Researcher: The target is a STAS domain-containing protein from Planctomycetaceae.

Target sequence: MARHLKIFQVEKEPPCIFVTPLGQGASFRYADLQMESNSVRTLVADQTVPLLIIDLKNMNYFGSEFIGALITLGREKKLRGGKVAICSANPNMYDVLKGMSLFKLWPYFESRDEAIAGLSGESA

Starting binder: DNFFFNLLFFNRRTFYQPLAFIFRFIERIEKEKDEERKRRLKEFLQRVLRLLIRAFRAQGGEEGRQFEYLFKALRDYLGYQ

Co-folded model of the target and the binder:
Amino acid sequence: MARHLKIFQVEKEPPCIFVTPLGQGASFRYADLQMESNSVRTLVADQTVPLLIIDLKNMNYFGSEFIGALITLGREKKLRGGKVAICSANPNMYDVLKGMSLFKLWPYFESRDEAIAGLSGESA
Amino acid sequence: DNFFFNLLFFNRRTFYQPLAFIFRFIERIEKEKDEERKRRLKEFLQRVLRLLIRAFRAQGGEEGRQFEYLFKALRDYLGYQ
């Protein structure tokens, strides 16, 4: 299995881990998405980065399997008592995610900076 | 309330409606303060998710596998280990 992530970019900046889906997303094969999600899940499990921020700045389209991948990553953080936020969706993506009520599970912020502040400011 | 029948007629072209119901139901479960009612609501949703998983597995194909994957992820998220 290649160590290069083709679907997700992952950046650890304690206490945050940023997961940024790359590119179009519409044509990822299941096996590649599943394998890469498992690799990212291992990185998300790191307890030194309890704040998971899913940055949607590059997403213009997605299928149901992409939502499943995000749910898998969020579960990994939830199991360890961490927090999850979503940020930076363009207006069309925001409307779709709001319409499916994803933000009932995880708060939404307009930017990484706002997500960092929002998740950090709620620790007490 | 006929949540089961509404979910069983889930349209493959539009998956957002069942997802919105599931996400709102998860929020309701997480906000429930009575542990016994919370457990019963969780068990109900897990039965619904198992039915959805079986339905999309039986459908097969690329779209069926994509939805099967999604609902398995939701089942696991709800806390079944």

What is the site like?

Modeller: It is mostly helical, with nonpolar Ile67, Ile71, Met100 and Leu105, small Ser64 and Gly68, and charged Arg75 and Lys78. The binder's second and fourth helices lie against it. All structures and outcomes here are computed, and real binding may differ.

Researcher: The starting binder is our incumbent. What does Phe23Tyr/Gln66Glu do?

Modeller: Predicted binding is much weaker, with no reliable pose. Phe23, in the second helix, sat among target Ile71, Met100, Leu102 and Leu105, while Gln66, in the fourth, hydrogen-bonded to target Tyr30 beside Glu65. Burying a hydroxyl or pairing like charges could each be costly.

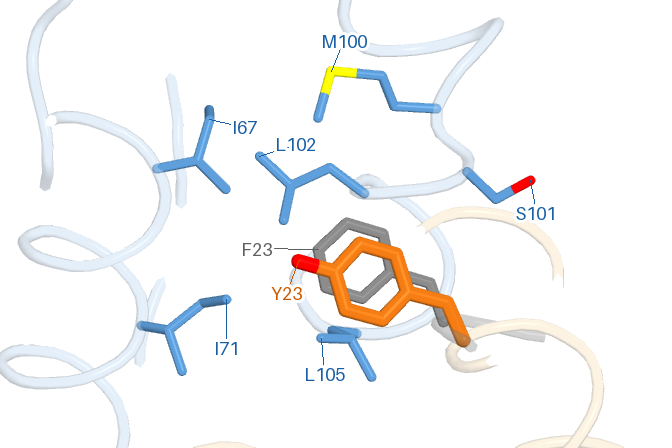
Phe23Tyr near target Ile71, Met100 and Leu105, with the old side chain gray, the new orange and the target blue. These views use one predicted model apiece and draw its polar contacts as dashes; the text goes by what most predictions agree on, which may be fewer bonds.

Researcher: And Leu19Met?

Modeller: Predicted binding is stronger, making this the incumbent. In the second helix, leucine rested on target Met100; methionine only grazes Met100 and Ile67. Its flexibility may suit this nonpolar patch, but such light contacts explain little.

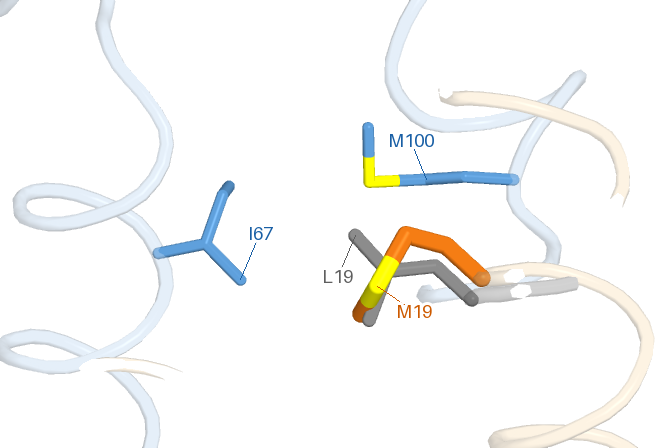
Leu19Met with target Ile67 and Met100.

Researcher: How does Leu70His fare?

Modeller: Far weaker binding is predicted. Leu70, in the fourth helix, lay against target Ser64 and Ile67, and with histidine the binder has no dependable placement. A rigid, polar ring probably fits that spot poorly.

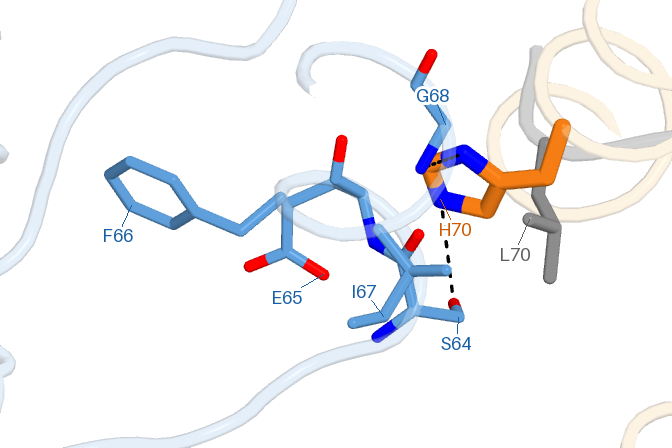
Leu70His with target Ser64, Ile67 and Gly68.

Researcher: What about Tyr80Ser?

Modeller: It strengthens predicted binding and is kept. At the end of the fourth helix, tyrosine made no lasting contact, whereas serine touches target Arg75 and Leu79. A smaller side chain may let this end settle closer.

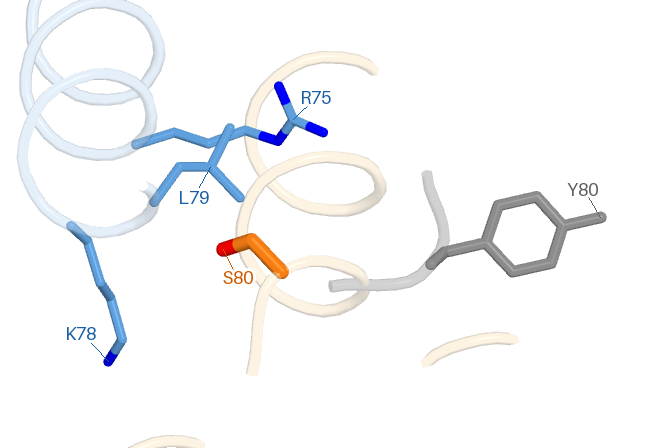
Tyr80Ser with target Arg75, Lys78 and Leu79, the old binder laid onto the new pose.

Researcher: And Tyr69Phe/Leu70Glu?

Modeller: Predicted binding becomes much weaker, and the pose is uncertain. In the fourth helix, Tyr69 covered target Gln34, Glu65, Gly68 and Ala69. Losing its hydroxyl seems milder than replacing Leu70 with a charge beside target Ile67, though this variant cannot separate the two.

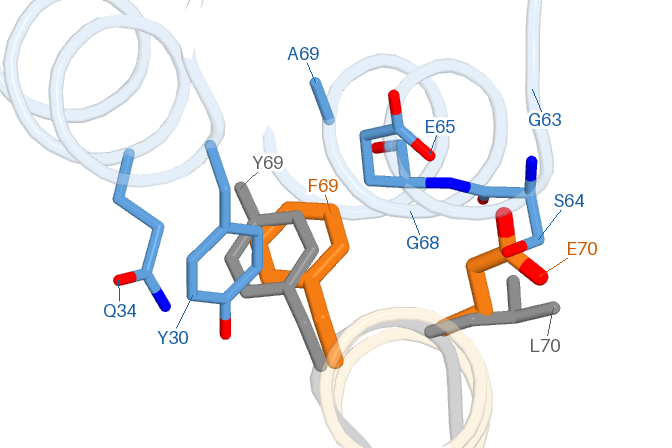
Tyr69Phe/Leu70Glu near target Gln34, Ser64 and Glu65, the variant laid onto the earlier pose.

Researcher: What happens with Tyr69Trp/Leu74Met?

Modeller: Binding is predicted to be weaker. Tryptophan reaches target Tyr30 and Leu33 but leaves Gly68, and methionine, further along the helix, only brushes the target Ile71 that leucine packed against. Binder Met19 gains contact with target Met100, but Phe15 and Leu70 lose target Ser64. The bulkier ring may shift the helix, or methionine may pack too loosely.

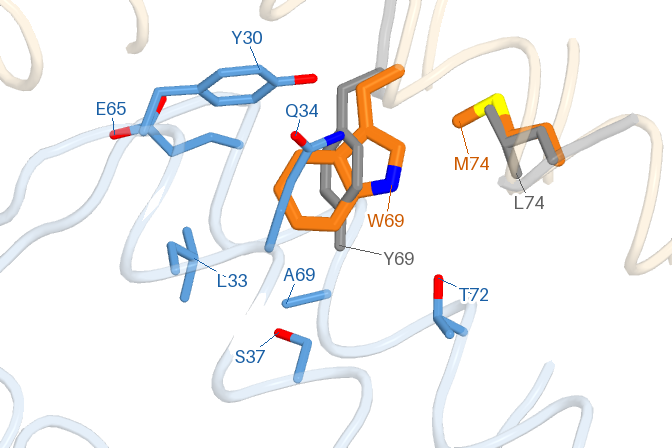
Tyr69Trp/Leu74Met with target Tyr30, Leu33, Gln34 and Glu65.

Researcher: And Phe15Leu/Ser80Thr?

Modeller: Predicted binding is about the same, so the incumbent stays. In the second helix, leucine keeps phenylalanine's contact with target Ser64 but loses Met100. Threonine hydrogen-bonds to target Arg75 and touches Lys78 and Leu79. The changes may offset each other, or both matter little.

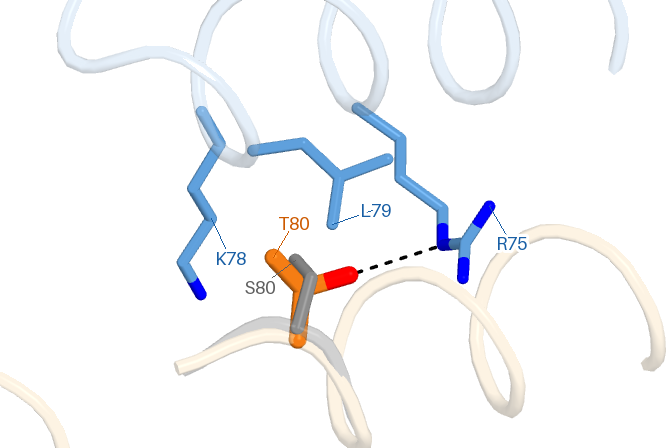
Ser80Thr with target Arg75, Lys78 and Leu79.

Researcher: What does Glu30Ile/Gln66Ile give?

Modeller: It gives far weaker predicted binding and no trustworthy pose. Glu30, in the second helix, formed a salt bridge with target Lys78, which isoleucine cannot do. Gln66 lay against target Glu65, where a branched, nonpolar group may be awkward. Either mutation could be responsible.

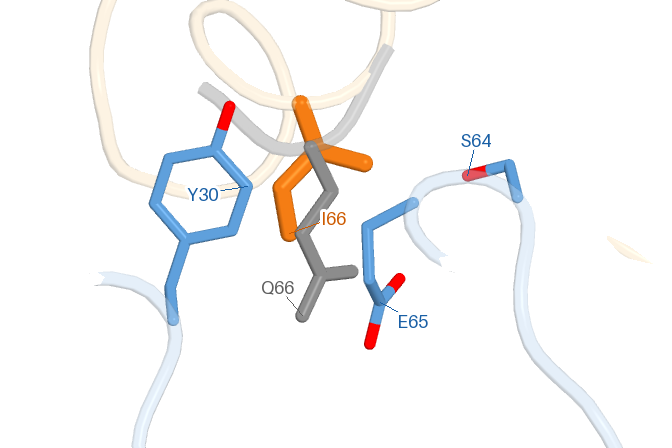
Gln66Ile with target Tyr30, Ser64 and Glu65.

Researcher: How about Arg24Lys?

Modeller: Predicted binding hardly changes, and arginine stays. Its hydrogen bond from the second helix to target Ser101 becomes a simple contact with lysine, so that bond seems dispensable.

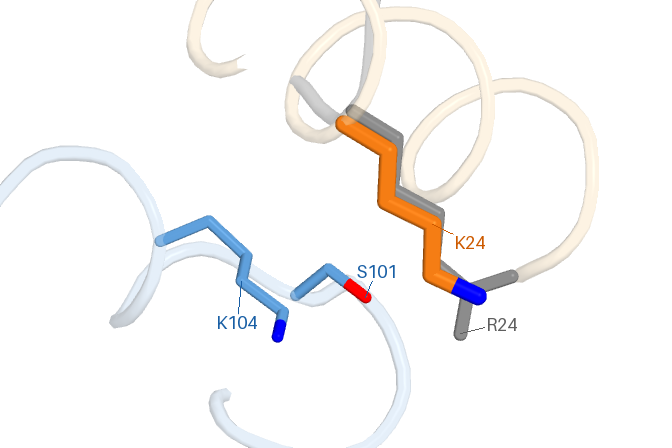
Arg24Lys with target Ser101 and Lys104.

Researcher: And Leu70Ser?

Modeller: This weakens predicted binding. Serine hydrogen-bonds to the backbone of target Ser64 and Gly68 but gives up leucine's packing against Ile67. Binder Met19 gains contact with target Ile67 and Met100, while Ile26 loses target Leu105 and Tyr69 loses target Ala69. The new bonds apparently cannot replace nonpolar packing.

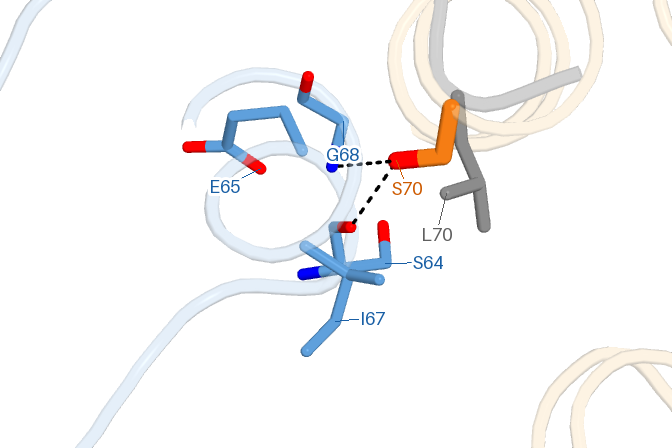
Leu70Ser with target Ser64, Ile67 and Gly68.

Researcher: What about Tyr16Leu/Leu70Gln?

Modeller: Much weaker binding is expected, with no convincing pose. Tyr16, in the second helix, lay on target Val96 and Met100. Leucine keeps that position nonpolar, while glutamine puts another polar group at 70. The earlier results make glutamine the likelier cause, without isolating it.

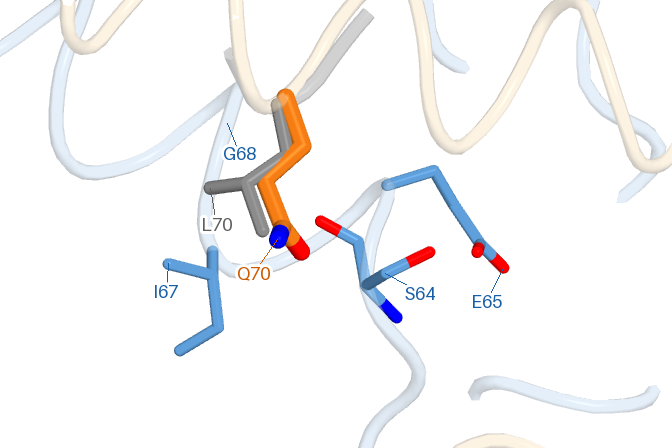
Leu70Gln with target Ser64, Ile67 and Gly68.

Researcher: And Asp76Glu/Tyr77Leu?

Modeller: Predicted binding is far weaker. Late in the fourth helix, glutamate keeps aspartate's contacts with target Arg75. Leucine still touches target Ile71, Arg75 and Leu105, but loses tyrosine's contact with Lys78 and hydrogen bond to Trp106. Binder Glu30 also loses its salt bridge, and Ile26 leaves target Leu105. This points to the missing tyrosine, though both mutations came together.

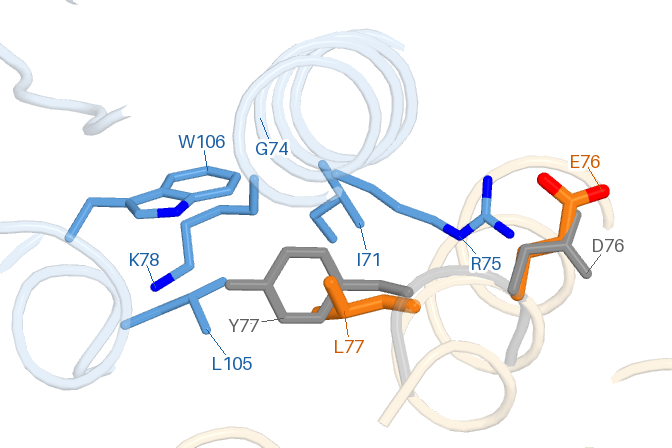
Asp76Glu/Tyr77Leu with target Ile71, Arg75, Lys78, Leu105 and Trp106.

Researcher: What does Glu27Gln do?

Modeller: It leaves predicted binding essentially unchanged and is not kept. Both side chains reach from the second helix to target Lys104, and glutamine adds a hydrogen bond to its backbone. A negative charge seems unnecessary here.

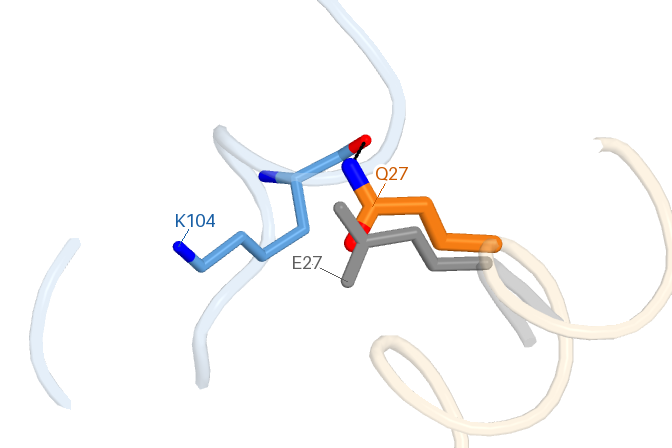
Glu27Gln with target Lys104.

Researcher: And Tyr16Ile/Gln66Gly?

Modeller: Stronger binding is predicted, and both mutations enter the incumbent. Isoleucine touches target Gly99 and Met100, where tyrosine touched Val96 and Met100. Glycine gives up glutamine's contact with target Glu65, but its backbone and that of binder Phe67 now hydrogen-bond to target Ser64, which binder Phe15 leaves. Removing the side chain may let the helix approach more closely, though neither mutation can be credited alone.

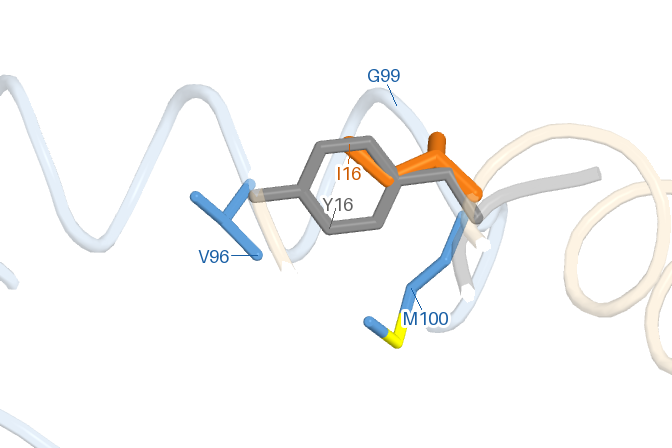
Tyr16Ile with target Val96, Gly99 and Met100.

Researcher: How does Phe5Glu/Leu78Val fare?

Modeller: Predicted binding is stronger, so this becomes the incumbent. Position 5 is in the first helix and 78 in the fourth, and neither steadily touches the target before or after. Binder Tyr77 regains its hydrogen bond to target Trp106, which had lapsed along the way. Any effect is presumably indirect.

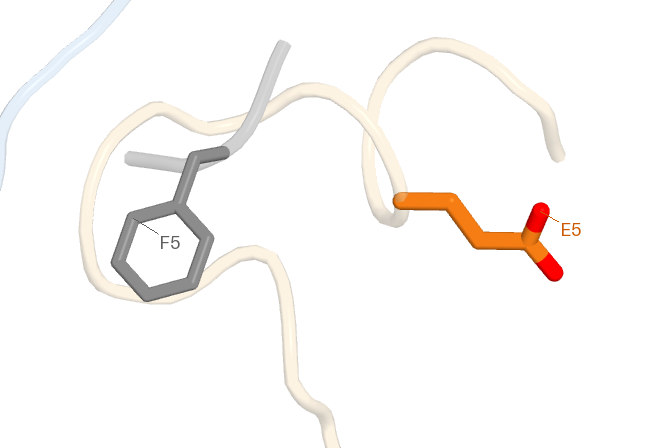
Phe5Glu, with the old binder laid onto the new pose and no target residue close enough to draw.

Researcher: What about Tyr69Phe alone?

Modeller: There is little change in predicted binding, and tyrosine stays. Phenylalanine keeps the contacts with target Glu65, Gly68 and Ala69 and adds Tyr30 and Gln34. The hydroxyl seems unimportant, which suggests that Leu70Glu drove the earlier paired loss, although the incumbent has since changed.

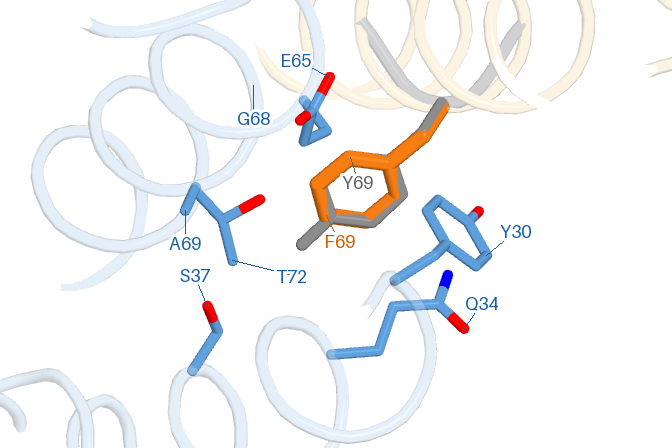
Tyr69Phe with target Tyr30, Gln34, Glu65, Gly68 and Ala69.

Researcher: And Tyr69Phe/Ala73Ser?

Modeller: Predicted binding stays about level, and neither is kept. Phenylalanine sits much as it did alone. One turn along the helix, serine retains alanine's contacts with target Gly68 and Ile71 and adds hydrogen bonds to Thr72 and the Gly68 backbone. These may only repay the cost of taking a hydroxyl out of water.

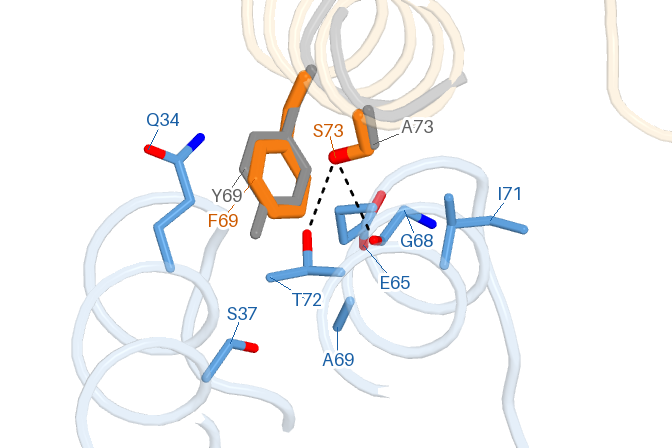
Tyr69Phe/Ala73Ser with target Gln34, Gly68, Ile71 and Thr72.

Researcher: Which design is best overall?

Modeller: It is the one carrying Phe5Glu/Tyr16Ile/Leu19Met/Gln66Gly/Leu78Val/Tyr80Ser. Its predicted binding is much stronger than the starting binder's, and its interface is modelled with confidence.

Final binder: DNFFENLLFFNRRTFIQPMAFIFRFIERIEKEKDEERKRRLKEFLQRVLRLLIRAFRAQGGEEGRGFEYLFKALRDYVGSQ

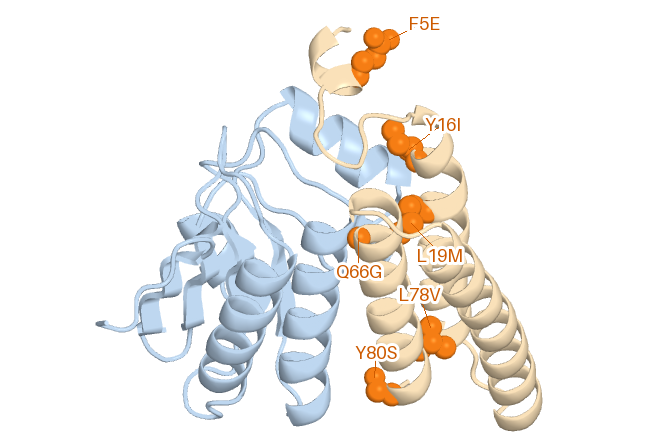
The final complex, with the target pale blue, the binder pale orange and side chains that differ from the start as orange spheres.

Researcher: What does this target want from a binder?

Modeller: The predictions favor a nonpolar core. Binder Phe23 sits among target Ile71, Met100, Leu102 and Leu105, flanked by Ile26 and Leu74, while Leu70 covers target Ser64, Ile67 and Gly68. From a loop, binder Phe9 and Phe10 add packing against target Phe62. Leucine at 70 has the clearest support, since every polar replacement came with weaker predicted binding.

Around that core, they favor Tyr77 reaching target Trp106, Glu30 pairing with target Lys78, and Gly66 beside target Ser64, together with Ile16. These three positions, like Phe23, were changed only in pairs, so their individual importance is inferred. Methionine is preferred over leucine at 19, and a small residue over tyrosine at 80. Position 69 accepts tyrosine or phenylalanine, and 24, 27 and 73 tolerate conservative changes.

Above all, the predictions argue against trading core packing for polar contacts, and an extra hydrogen bond at the rim is no assurance of stronger predicted binding.